# A nanobody against a bacterial DUF6883 domain-containing protein

The target was a bacterial DUF6883 domain-containing protein: MKLPNAHLAVVEREKITGYLLNTEHLYGASKARFFSQFGFRSTDWETMVQALREHGQHYEVSRTRETFFGPRFEVDGELNTPDGRAPRVRTVWQLDHGEVAPRLITAYPYRG

The starting nanobody, numbered sequentially along its chain, was: QVQLQESGGGLVQAGGSLRLSCAASGINLKLYWMAWYRQTPGKQRERIAIIGYRGRTFYVDSVKGRFTISRDDAKNTMYLQMNSLIPEDTAVYYCNLIDESIDELGEFWGRGTQVTVSS

Modelled complex:
């Protein structure tokens, strides 16, 4: 199956600039180091939003799990990066209860 | 250096109320979901309430309706209002930061604040 309503998938700016590219975040710093070494920059956060939305739309869901705020969907595949190396990553999406658009929760390197 | 400091605990009679605070330094709480935990001797810590940065909350059944979690990002502080306290609420209460992904919860703990509810 594909990510539900994948064409509506949302990646919030704060998820990029405050977490996935924020080397000072307690839980996100290693992810920020990973993504920045592939060319993503906070000053061009829109490029990363586009890459993550494309990743979530292109590949099939590898795992679904329920959380107390709604179901989560894991999507595995290559991420288009500014430097062209296209590492394999997992993106994690949540469909919050009462919402129709899946929202990015996190992303990290993952080979399956 | 990041520090979380719990306060507001004490001795209270059953049926009473307490308000706990979690003040942060060295970190901006608005970037995180936050939670209150409690631990009684001989048991593992239990997460009892969660608050997200857009105000979404979750409570375990044992405290739902009696406890209210809240946050004041301008004061870099989270709160737990505890009403209708019962002796089973006696515990050390801790706050902690959460990534939205529960699997990535860090093990960052302060000293906690003791709540004792007398029967």
């Amino acid at each position: 199956m594909k990510l539900p309503n994948a064409h509506l998938a949302v990646v919030e700016r704060e998820k990029i600039t405050g977490y996935l590219l924020n080397t000072e975040h307690l839980y996100g710093a290693s992810k920020a180091r990973f993504f920045s070494q592939f060319g993503f920059r906070s000053t061009d956060w829109e490029t990363m939003v586009q890459a993550l939305r494309e990743h979530g739309q292109h590949y099939e869901v590898s795992r679904t799990r329920e959380t107390f705020f709604g179901p989560r969907f894991e999507v595995d595949g290559e991420l288009n990066t500014p430097d062209g190396r296209a590492p394999r990553v997992r993106t994690v999406w949540q469909l919050d209860h009462g919402e129709v658009a899946p929202r990015l929760i996190t992303a990290y390197p993952y080979r399956g | 250096q990041v520090q979380l400091q719990e306060s507001g605990g004490g001795l209270v009679q059953a049926g009473g109320s307490l308000r706990l605070s979690c003040a942060a330094s060295g970190i901006n709480l608005k970037l995180y979901w936050m939670a209150w935990y409690r631990q009684t001797p001989g048991k593992q810590r239990e997460r009892i309430a969660i608050i997200g940065y857009r105000g979404r909350t979750f409570y375990v059944d044992s405290v739902k309706g009696r406890f209210t979690i809240s946050r004041d990002d301008a004061k870099n502080t989270m709160y737990l209002q505890m009403n209708s306290l019962i002796p089973e609420d006696t515990a050390v209460y801790y706050c902690n930061l959460i990534d939205e992904s529960i699997d990535e919860l860090g093990e960052f703990w302060g000293r906690g604040t003791q709540v004792t509810v007398s029967s």

All structures and binding effects described here were computed, and experiments would be needed to confirm them.

## CDR3 and the neighbouring loops

The first candidate carried S101A and D103G in CDR3. S101 had grazed target strand residues R65, R72 and I105, while D103 had formed a salt bridge with R65. Predicted binding was essentially unchanged, and the starting design remained the baseline. A101 rested against target T106, but the bridge vanished and binder Y32 lost its hold on target L26 and Y27. New contacts from binder V2 and Y53 may have helped offset these losses.

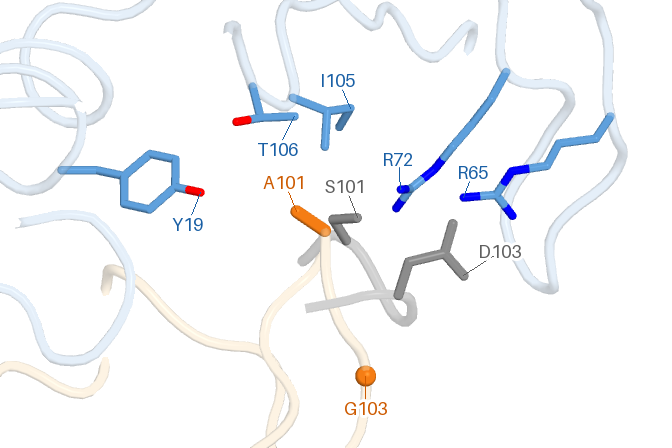
S101A and D103G near target R65, R72 and T106, with old side chains gray, new ones orange and target residues blue. Each close-up shows one of several predicted models, with close polar atoms joined by dashes; a bond that most other predictions lack is treated as absent in the text.

Next came Y32K in CDR1 and T57L in CDR2. Y32 had lain against target loop residues H25, L26 and Y27, hydrogen bonding to the L26 backbone; T57 had only brushed target F69. Computed binding fell sharply, and no reliable bound structure emerged. Lysine probably could not replace the broad aromatic surface, although T57L may have contributed.

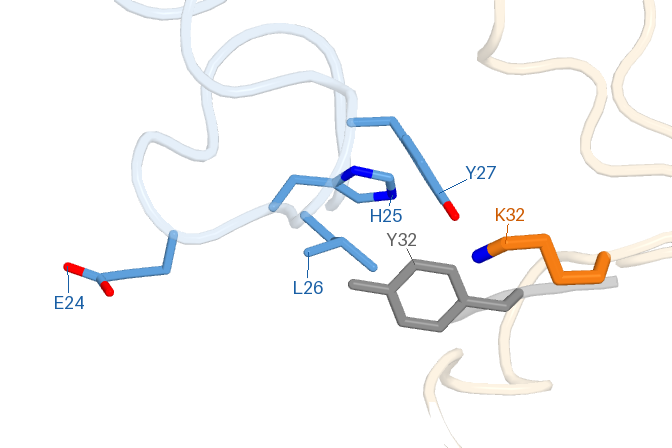
Y32K beside target H25, L26 and Y27.

Y53L in CDR2 was paired with S101P. Y53 had skimmed target E12, K15 and R103, much as S101 skimmed the strands. Predicted binding stayed about level, and neither edit was kept. L53 found no lasting partner, whereas P101 nestled against target Y19, I105 and T106 and made a backbone hydrogen bond to R72. Loss of the salt bridge from binder D103 may have cancelled that gain.

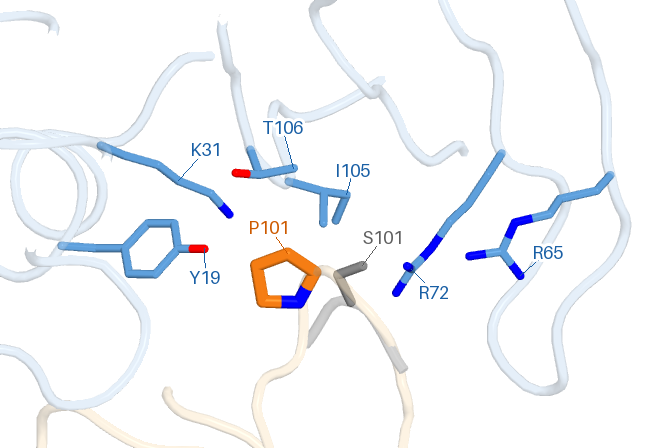
S101P among target Y19, R72, I105 and T106.

Another candidate combined W33L in CDR1 with S101A, replacing the tryptophan against target F69 and the same lightly engaged serine. Predicted binding was stronger, and this became the baseline. L33 only grazed F69, while A101 met target T106 and made a backbone hydrogen bond to R72. Binder Y53 settled against target E12 and R103, as binder R54 lost its bridge to E12. Closer seating on the strands may have helped, but neither edit was tested alone.

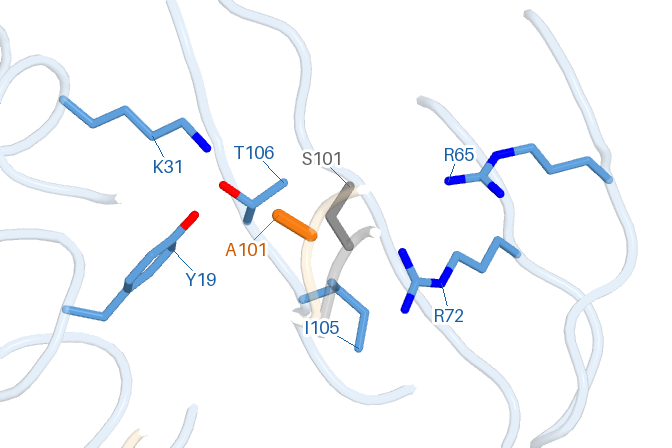
S101A near target R72, I105 and T106.

The CDR3 edits I98N and A101I followed. I98 had made glancing contact with target Y27, and A101 had engaged target R72 and T106. Predicted binding was greatly reduced, and the nanobody could not be placed with confidence. Branched isoleucine may have crowded a site that had accepted serine, alanine and proline, or asparagine may have removed hydrophobic support for the loop.

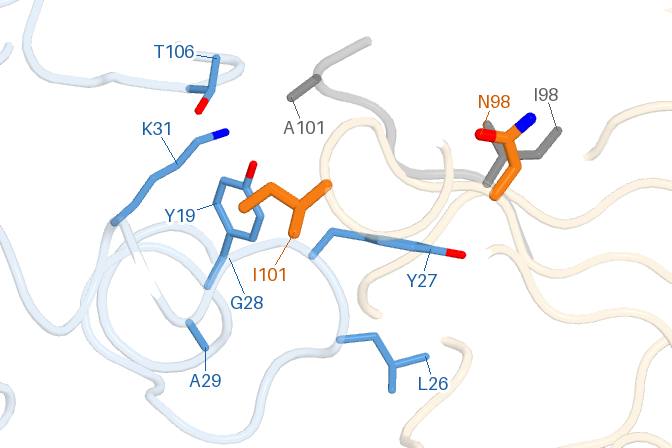
A101I and I98N laid onto the baseline's pose, near target Y19, Y27 and T106.

D99Y and I102Y put aromatic rings into CDR3, where D99 had leaned on target Y27 and I102 had brushed target R72. Computed binding went down. Both tyrosines reached target Y27, and Y99 also met Y19 and H25. However, binder L31 and Y32 lost their hydrogen bonds to target H25 and L26, suggesting that the added bulk disturbed CDR1.

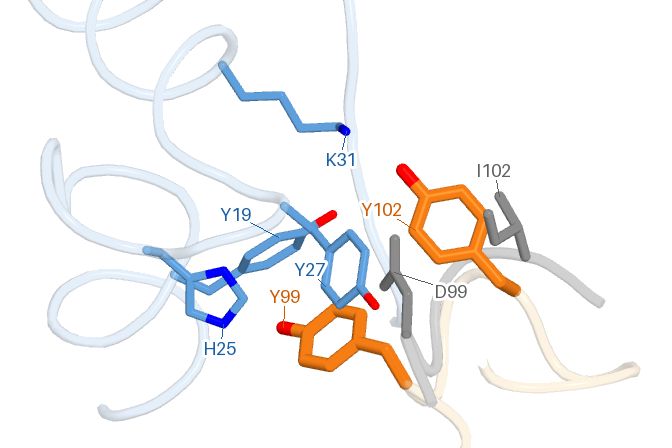
D99Y and I102Y near target Y19, H25 and Y27.

## The margins of the interface

The single edit M34L changed a CDR1 residue with no persistent target contact. Predicted binding hardly moved, so the baseline kept methionine. Leucine likewise stayed clear of the target, and although binder R56 lost a hydrogen bond to the backbone of target H97, the hydrophobic exchange appeared tolerable.

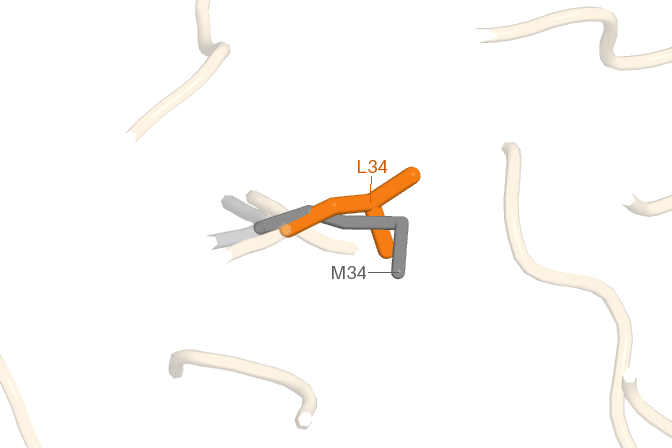
M34L, with no target residue close enough to show.

T57Y was tried with L97G in CDR3. T57 had lightly touched target F69, and the L97 backbone had hydrogen bonded to target Y27. The candidate had weaker predicted binding. Both interactions survived, so the contacts offered no explanation; glycine may have made the base of CDR3 more flexible.

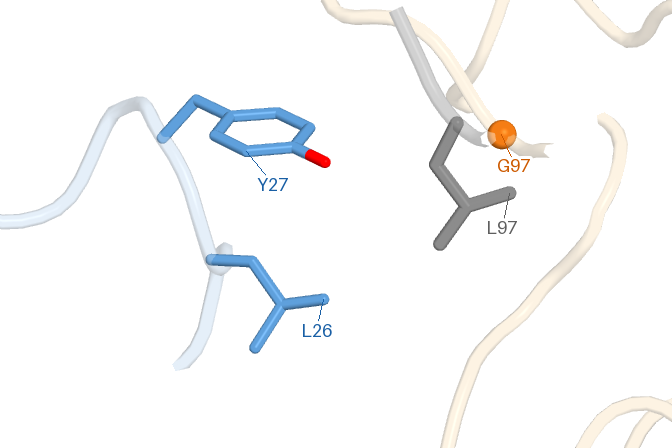
L97G beside target L26 and Y27.

L105A shortened a CDR3 side chain that had no stable partner on the target. Computed binding went up, and the edit joined the baseline. A105 also stayed out of contact, while binder K30 lost a salt bridge to target E14. The gain belonged to this edit alone, but the contacts did not account for it. An indirect effect on loop shape was one possibility.

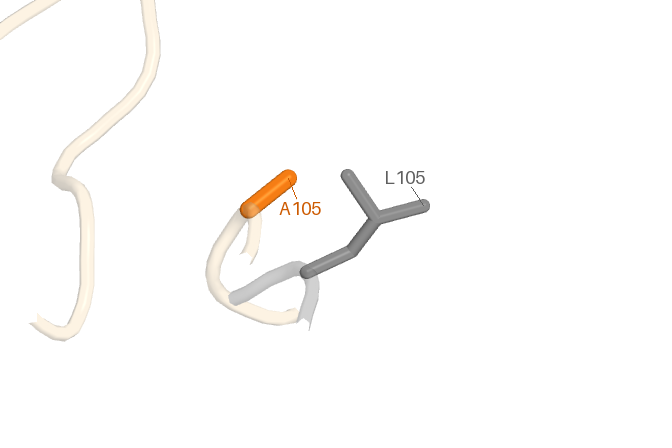
L105A, with no target residue near enough to appear.

## CDR1, CDR2 and the base of CDR3

Y32G and R56N removed the CDR1 ring lying along target H25, L26 and Y27 and the CDR2 arginine then bridging to target E99. Predicted binding was far weaker, with no dependable model of the complex. Loss of either the aromatic packing or the charge pair could have been responsible.

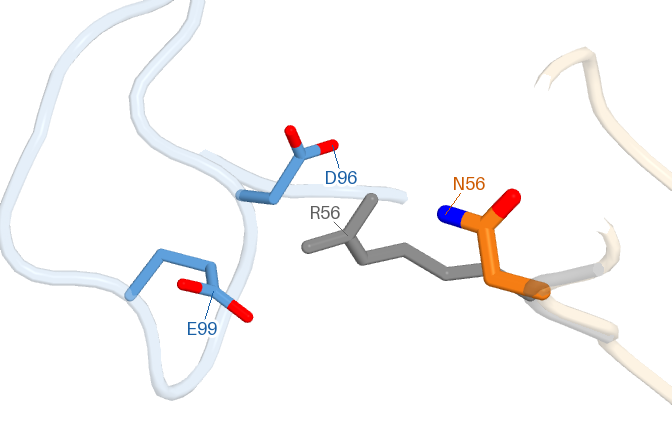
R56N laid onto the baseline's pose, near target D96 and E99.

L31I and Y32F altered adjacent CDR1 residues. L31 had touched target helix residue G18 and made a backbone hydrogen bond to H25, while Y32 had covered the target loop and bonded to L26. Predicted binding was reduced. I31 kept its G18 contact and F32 retained the ring packing, but both positions lost their hydrogen bonds. Phenylalanine lacks tyrosine's hydroxyl, and the result suggested that this loop rewarded polar bonding as well as shape.

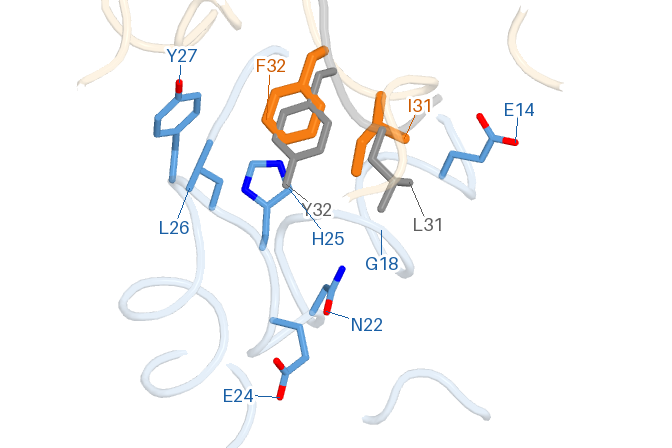
Y32F and L31I near target G18, H25, L26 and Y27.

R56Y was combined with D99S. Binder R56 had paired with target E99, and binder D99 had rested on target Y27. Computed binding dropped steeply. Y56 lay against target F69 and D96, while S99 still reached Y27. The missing salt bridge was a plausible cause, though the serine's share could not be separated.

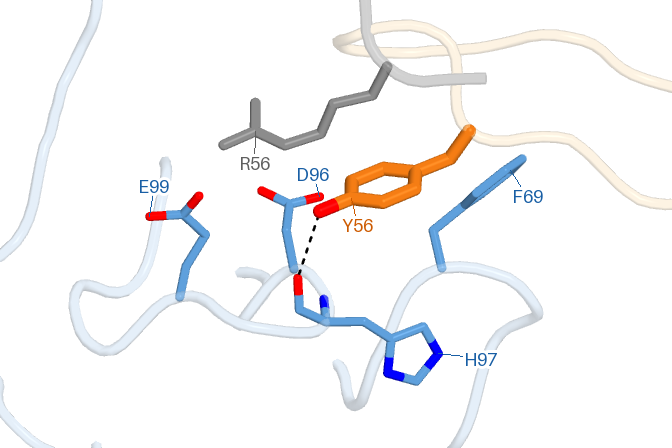
R56Y among target F69, D96 and E99.

Y53D and L97E introduced acidic side chains. Y53 had contacted target E12 and R103, hydrogen bonding to E12, and L97 had held target Y27 through a backbone bond. Predicted binding improved, and both edits entered the baseline. E97 fitted against target L26 and Y27 and hydrogen bonded to Y27, as did the backbone of binder E107. D53 sat near the like charge of target E12, but binder R56 now formed a salt bridge with that glutamate. Together, these gains probably outweighed the repulsion.

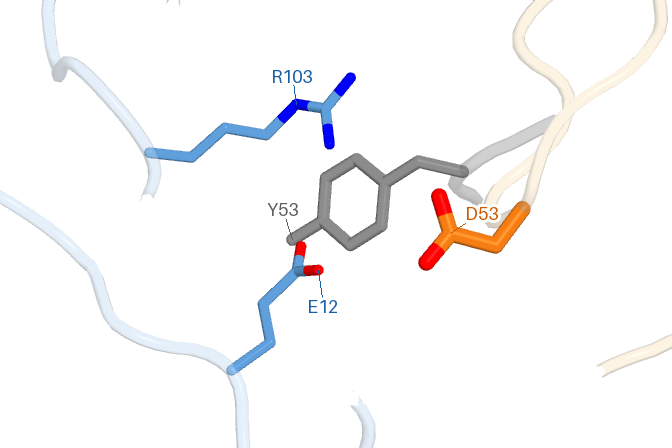
Y53D beside target E12 and R103.

Y32W and I98L enlarged the ring on target H25, L26 and Y27 and reshaped the side chain grazing Y27. Predicted binding was much weaker, and no trustworthy pose was found. Tryptophan may have been too large for the tyrosine's site, although altered branching at binder position 98 could also have disturbed CDR3.

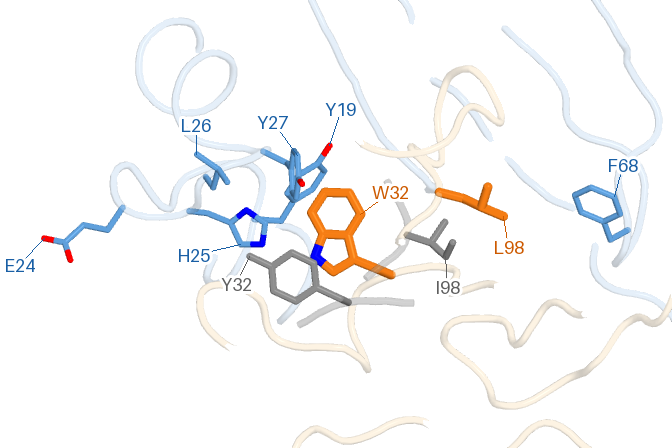
Y32W and I98L near target H25, L26 and Y27.

Y32L replaced the same loop-contacting tyrosine, alongside I50M in CDR2, where isoleucine had pressed against target F68 and F69. Computed binding went down markedly. M50 retained both phenylalanines, but L32 reached only target Y27 and lacked the hydrogen bond. Salt bridges also rearranged around CDR2. Poorer coverage of the target loop seemed the likelier cause.

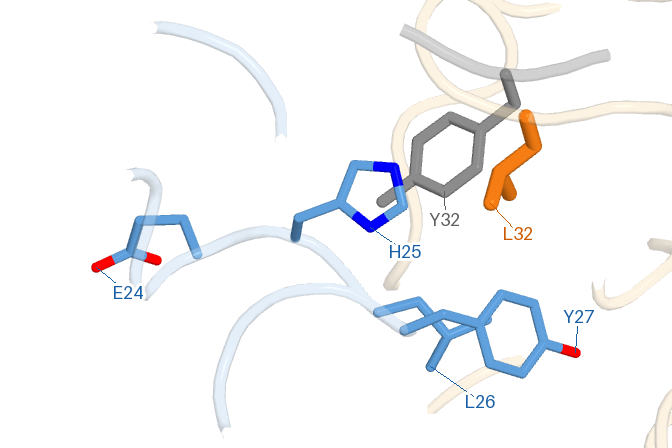
Y32L beside target H25, L26 and Y27.

F58Y added a hydroxyl to a CDR2 ring resting on target F68 and F69, while E97K reversed the charge beside target L26 and Y27. The result was a large reduction in predicted binding, with the bound arrangement left uncertain. Lysine could not accept a side-chain hydrogen bond as glutamate could, and the hydroxyl may have suited the nonpolar patch poorly; either might have mattered.

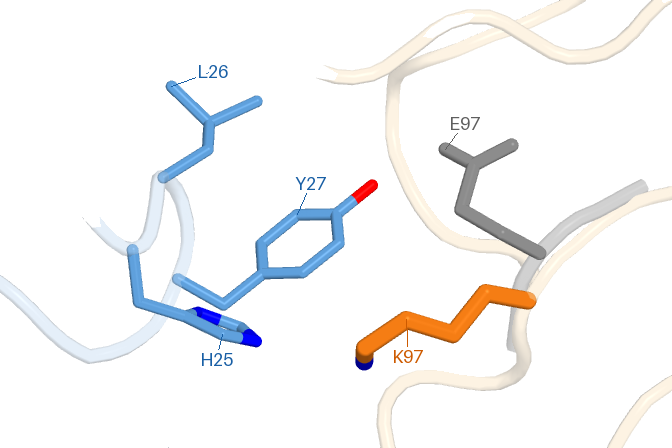
E97K near target H25, L26 and Y27.

## Along the target's helices and strands

L31N was paired with I50L. L31 had contacted target G18 and H25, and I50 had met target F68 and F69. Predicted binding was stronger, making this candidate the baseline. N31 preserved the G18 contact and the backbone bond to H25, L50 kept only F69, and binder D53 gained contact with target E14. Asparagine may have suited these partly polar surroundings, but the contacts gave no clear explanation.

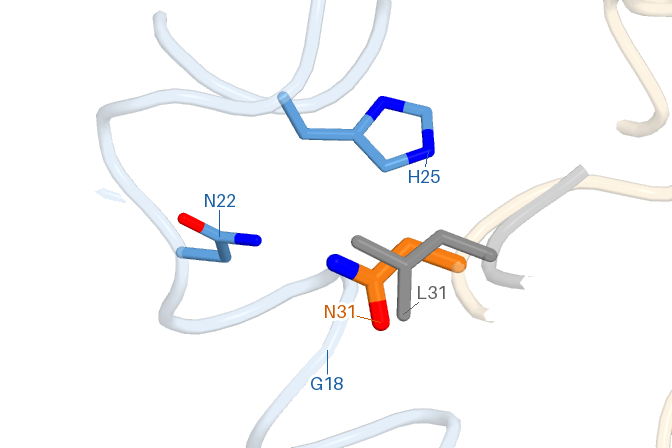
L31N among target G18, N22 and H25.

D103E and G106P changed CDR3 residues with only faint contacts, D103 to target R65, T67 and R72, and G106 to target Y27. Computed binding fell substantially. The longer E103 formed salt bridges with target R65 and R72, and P106 still skimmed Y27. Yet binder E97 lost its hydrogen bond to target Y27, and binder R54 its bridge to target E14. Proline's rigid backbone or the pull of the new bridges may have shifted the interface.

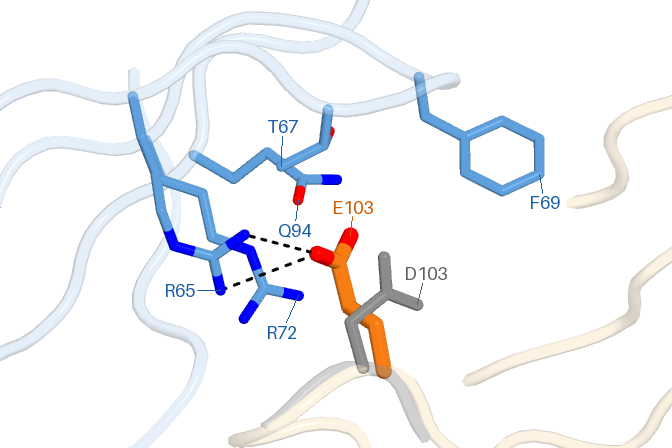
D103E near target R65, T67 and R72.

N31L and M34L placed leucines at the position touching target G18 and H25 and at the nearby noncontacting methionine. Predicted binding was greatly reduced. L31 kept the backbone bond and touched target E14, G18 and H25, but binder D53 lost target E14, and binder R54 lost both E12 and E14. Because M34L alone had been about neutral, albeit in an earlier baseline, N31L was the likelier cause, perhaps by crowding CDR2 away from E14.

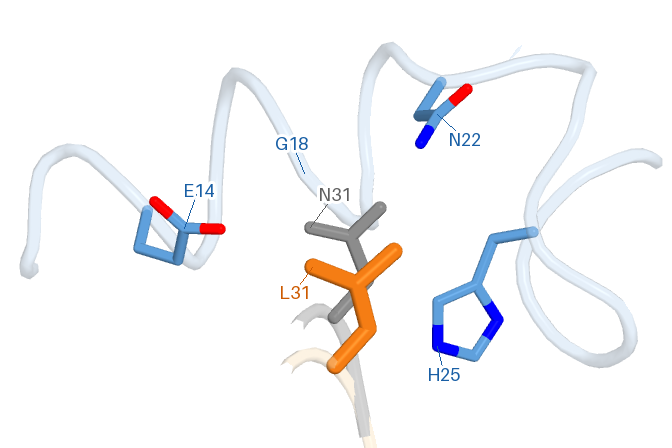
N31L among target E14, G18 and H25.

## The assembled interface

The best design carried L31N, W33L, I50L, Y53D, L97E, S101A and L105A. Its interface was confidently modelled, and its predicted binding was far stronger than that of the starting nanobody.

Its sequence was: QVQLQESGGGLVQAGGSLRLSCAASGINLKNYLMAWYRQTPGKQRERIALIGDRGRTFYVDSVKGRFTISRDDAKNTMYLQMNSLIPEDTAVYYCNEIDEAIDEAGEFWGRGTQVTVSS

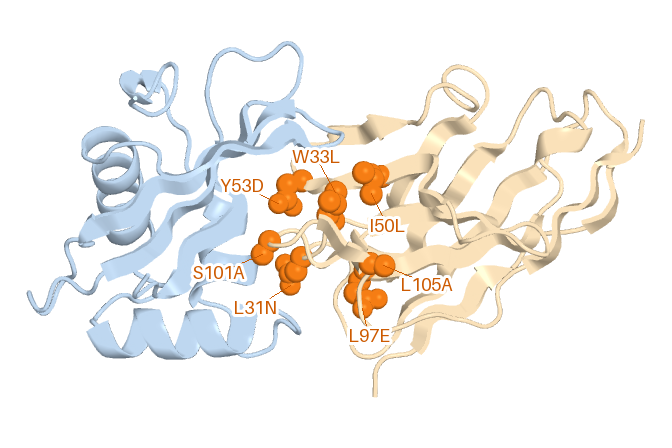
The whole final complex, with the target pale blue, the binder pale orange and side chains changed from the start as orange spheres.

At the target's H25–Y27 loop, the predictions favored tyrosine at binder position 32, offering both a ring and a hydrogen bond. Every candidate replacing it had weaker predicted binding, although each carried a second edit. Polar N31 and acidic E97 and D99 completed the binder's preferred arrangement there. Against target F68 and F69, the favored binder surface was hydrophobic, formed by L33, L50 and F58.

On the target strands, the models favored a compact residue such as alanine at binder position 101. Its neighbour E100, never edited, paired with target K15 and R103, while binder R54 and R56 supplied positive charge for target E14 and E12. Away from the contacts, alanine was preferred to leucine at binder position 105.

With the caution that paired edits require, the predictions argued against replacing binder I98 or R56, adding bulk at 99, 101 and 102, or placing glycine or lysine at 97 and proline at 106. They favored preserving the hydrogen bonds to the target's H25–Y27 loop over gaining extra packing or salt bridges at their expense.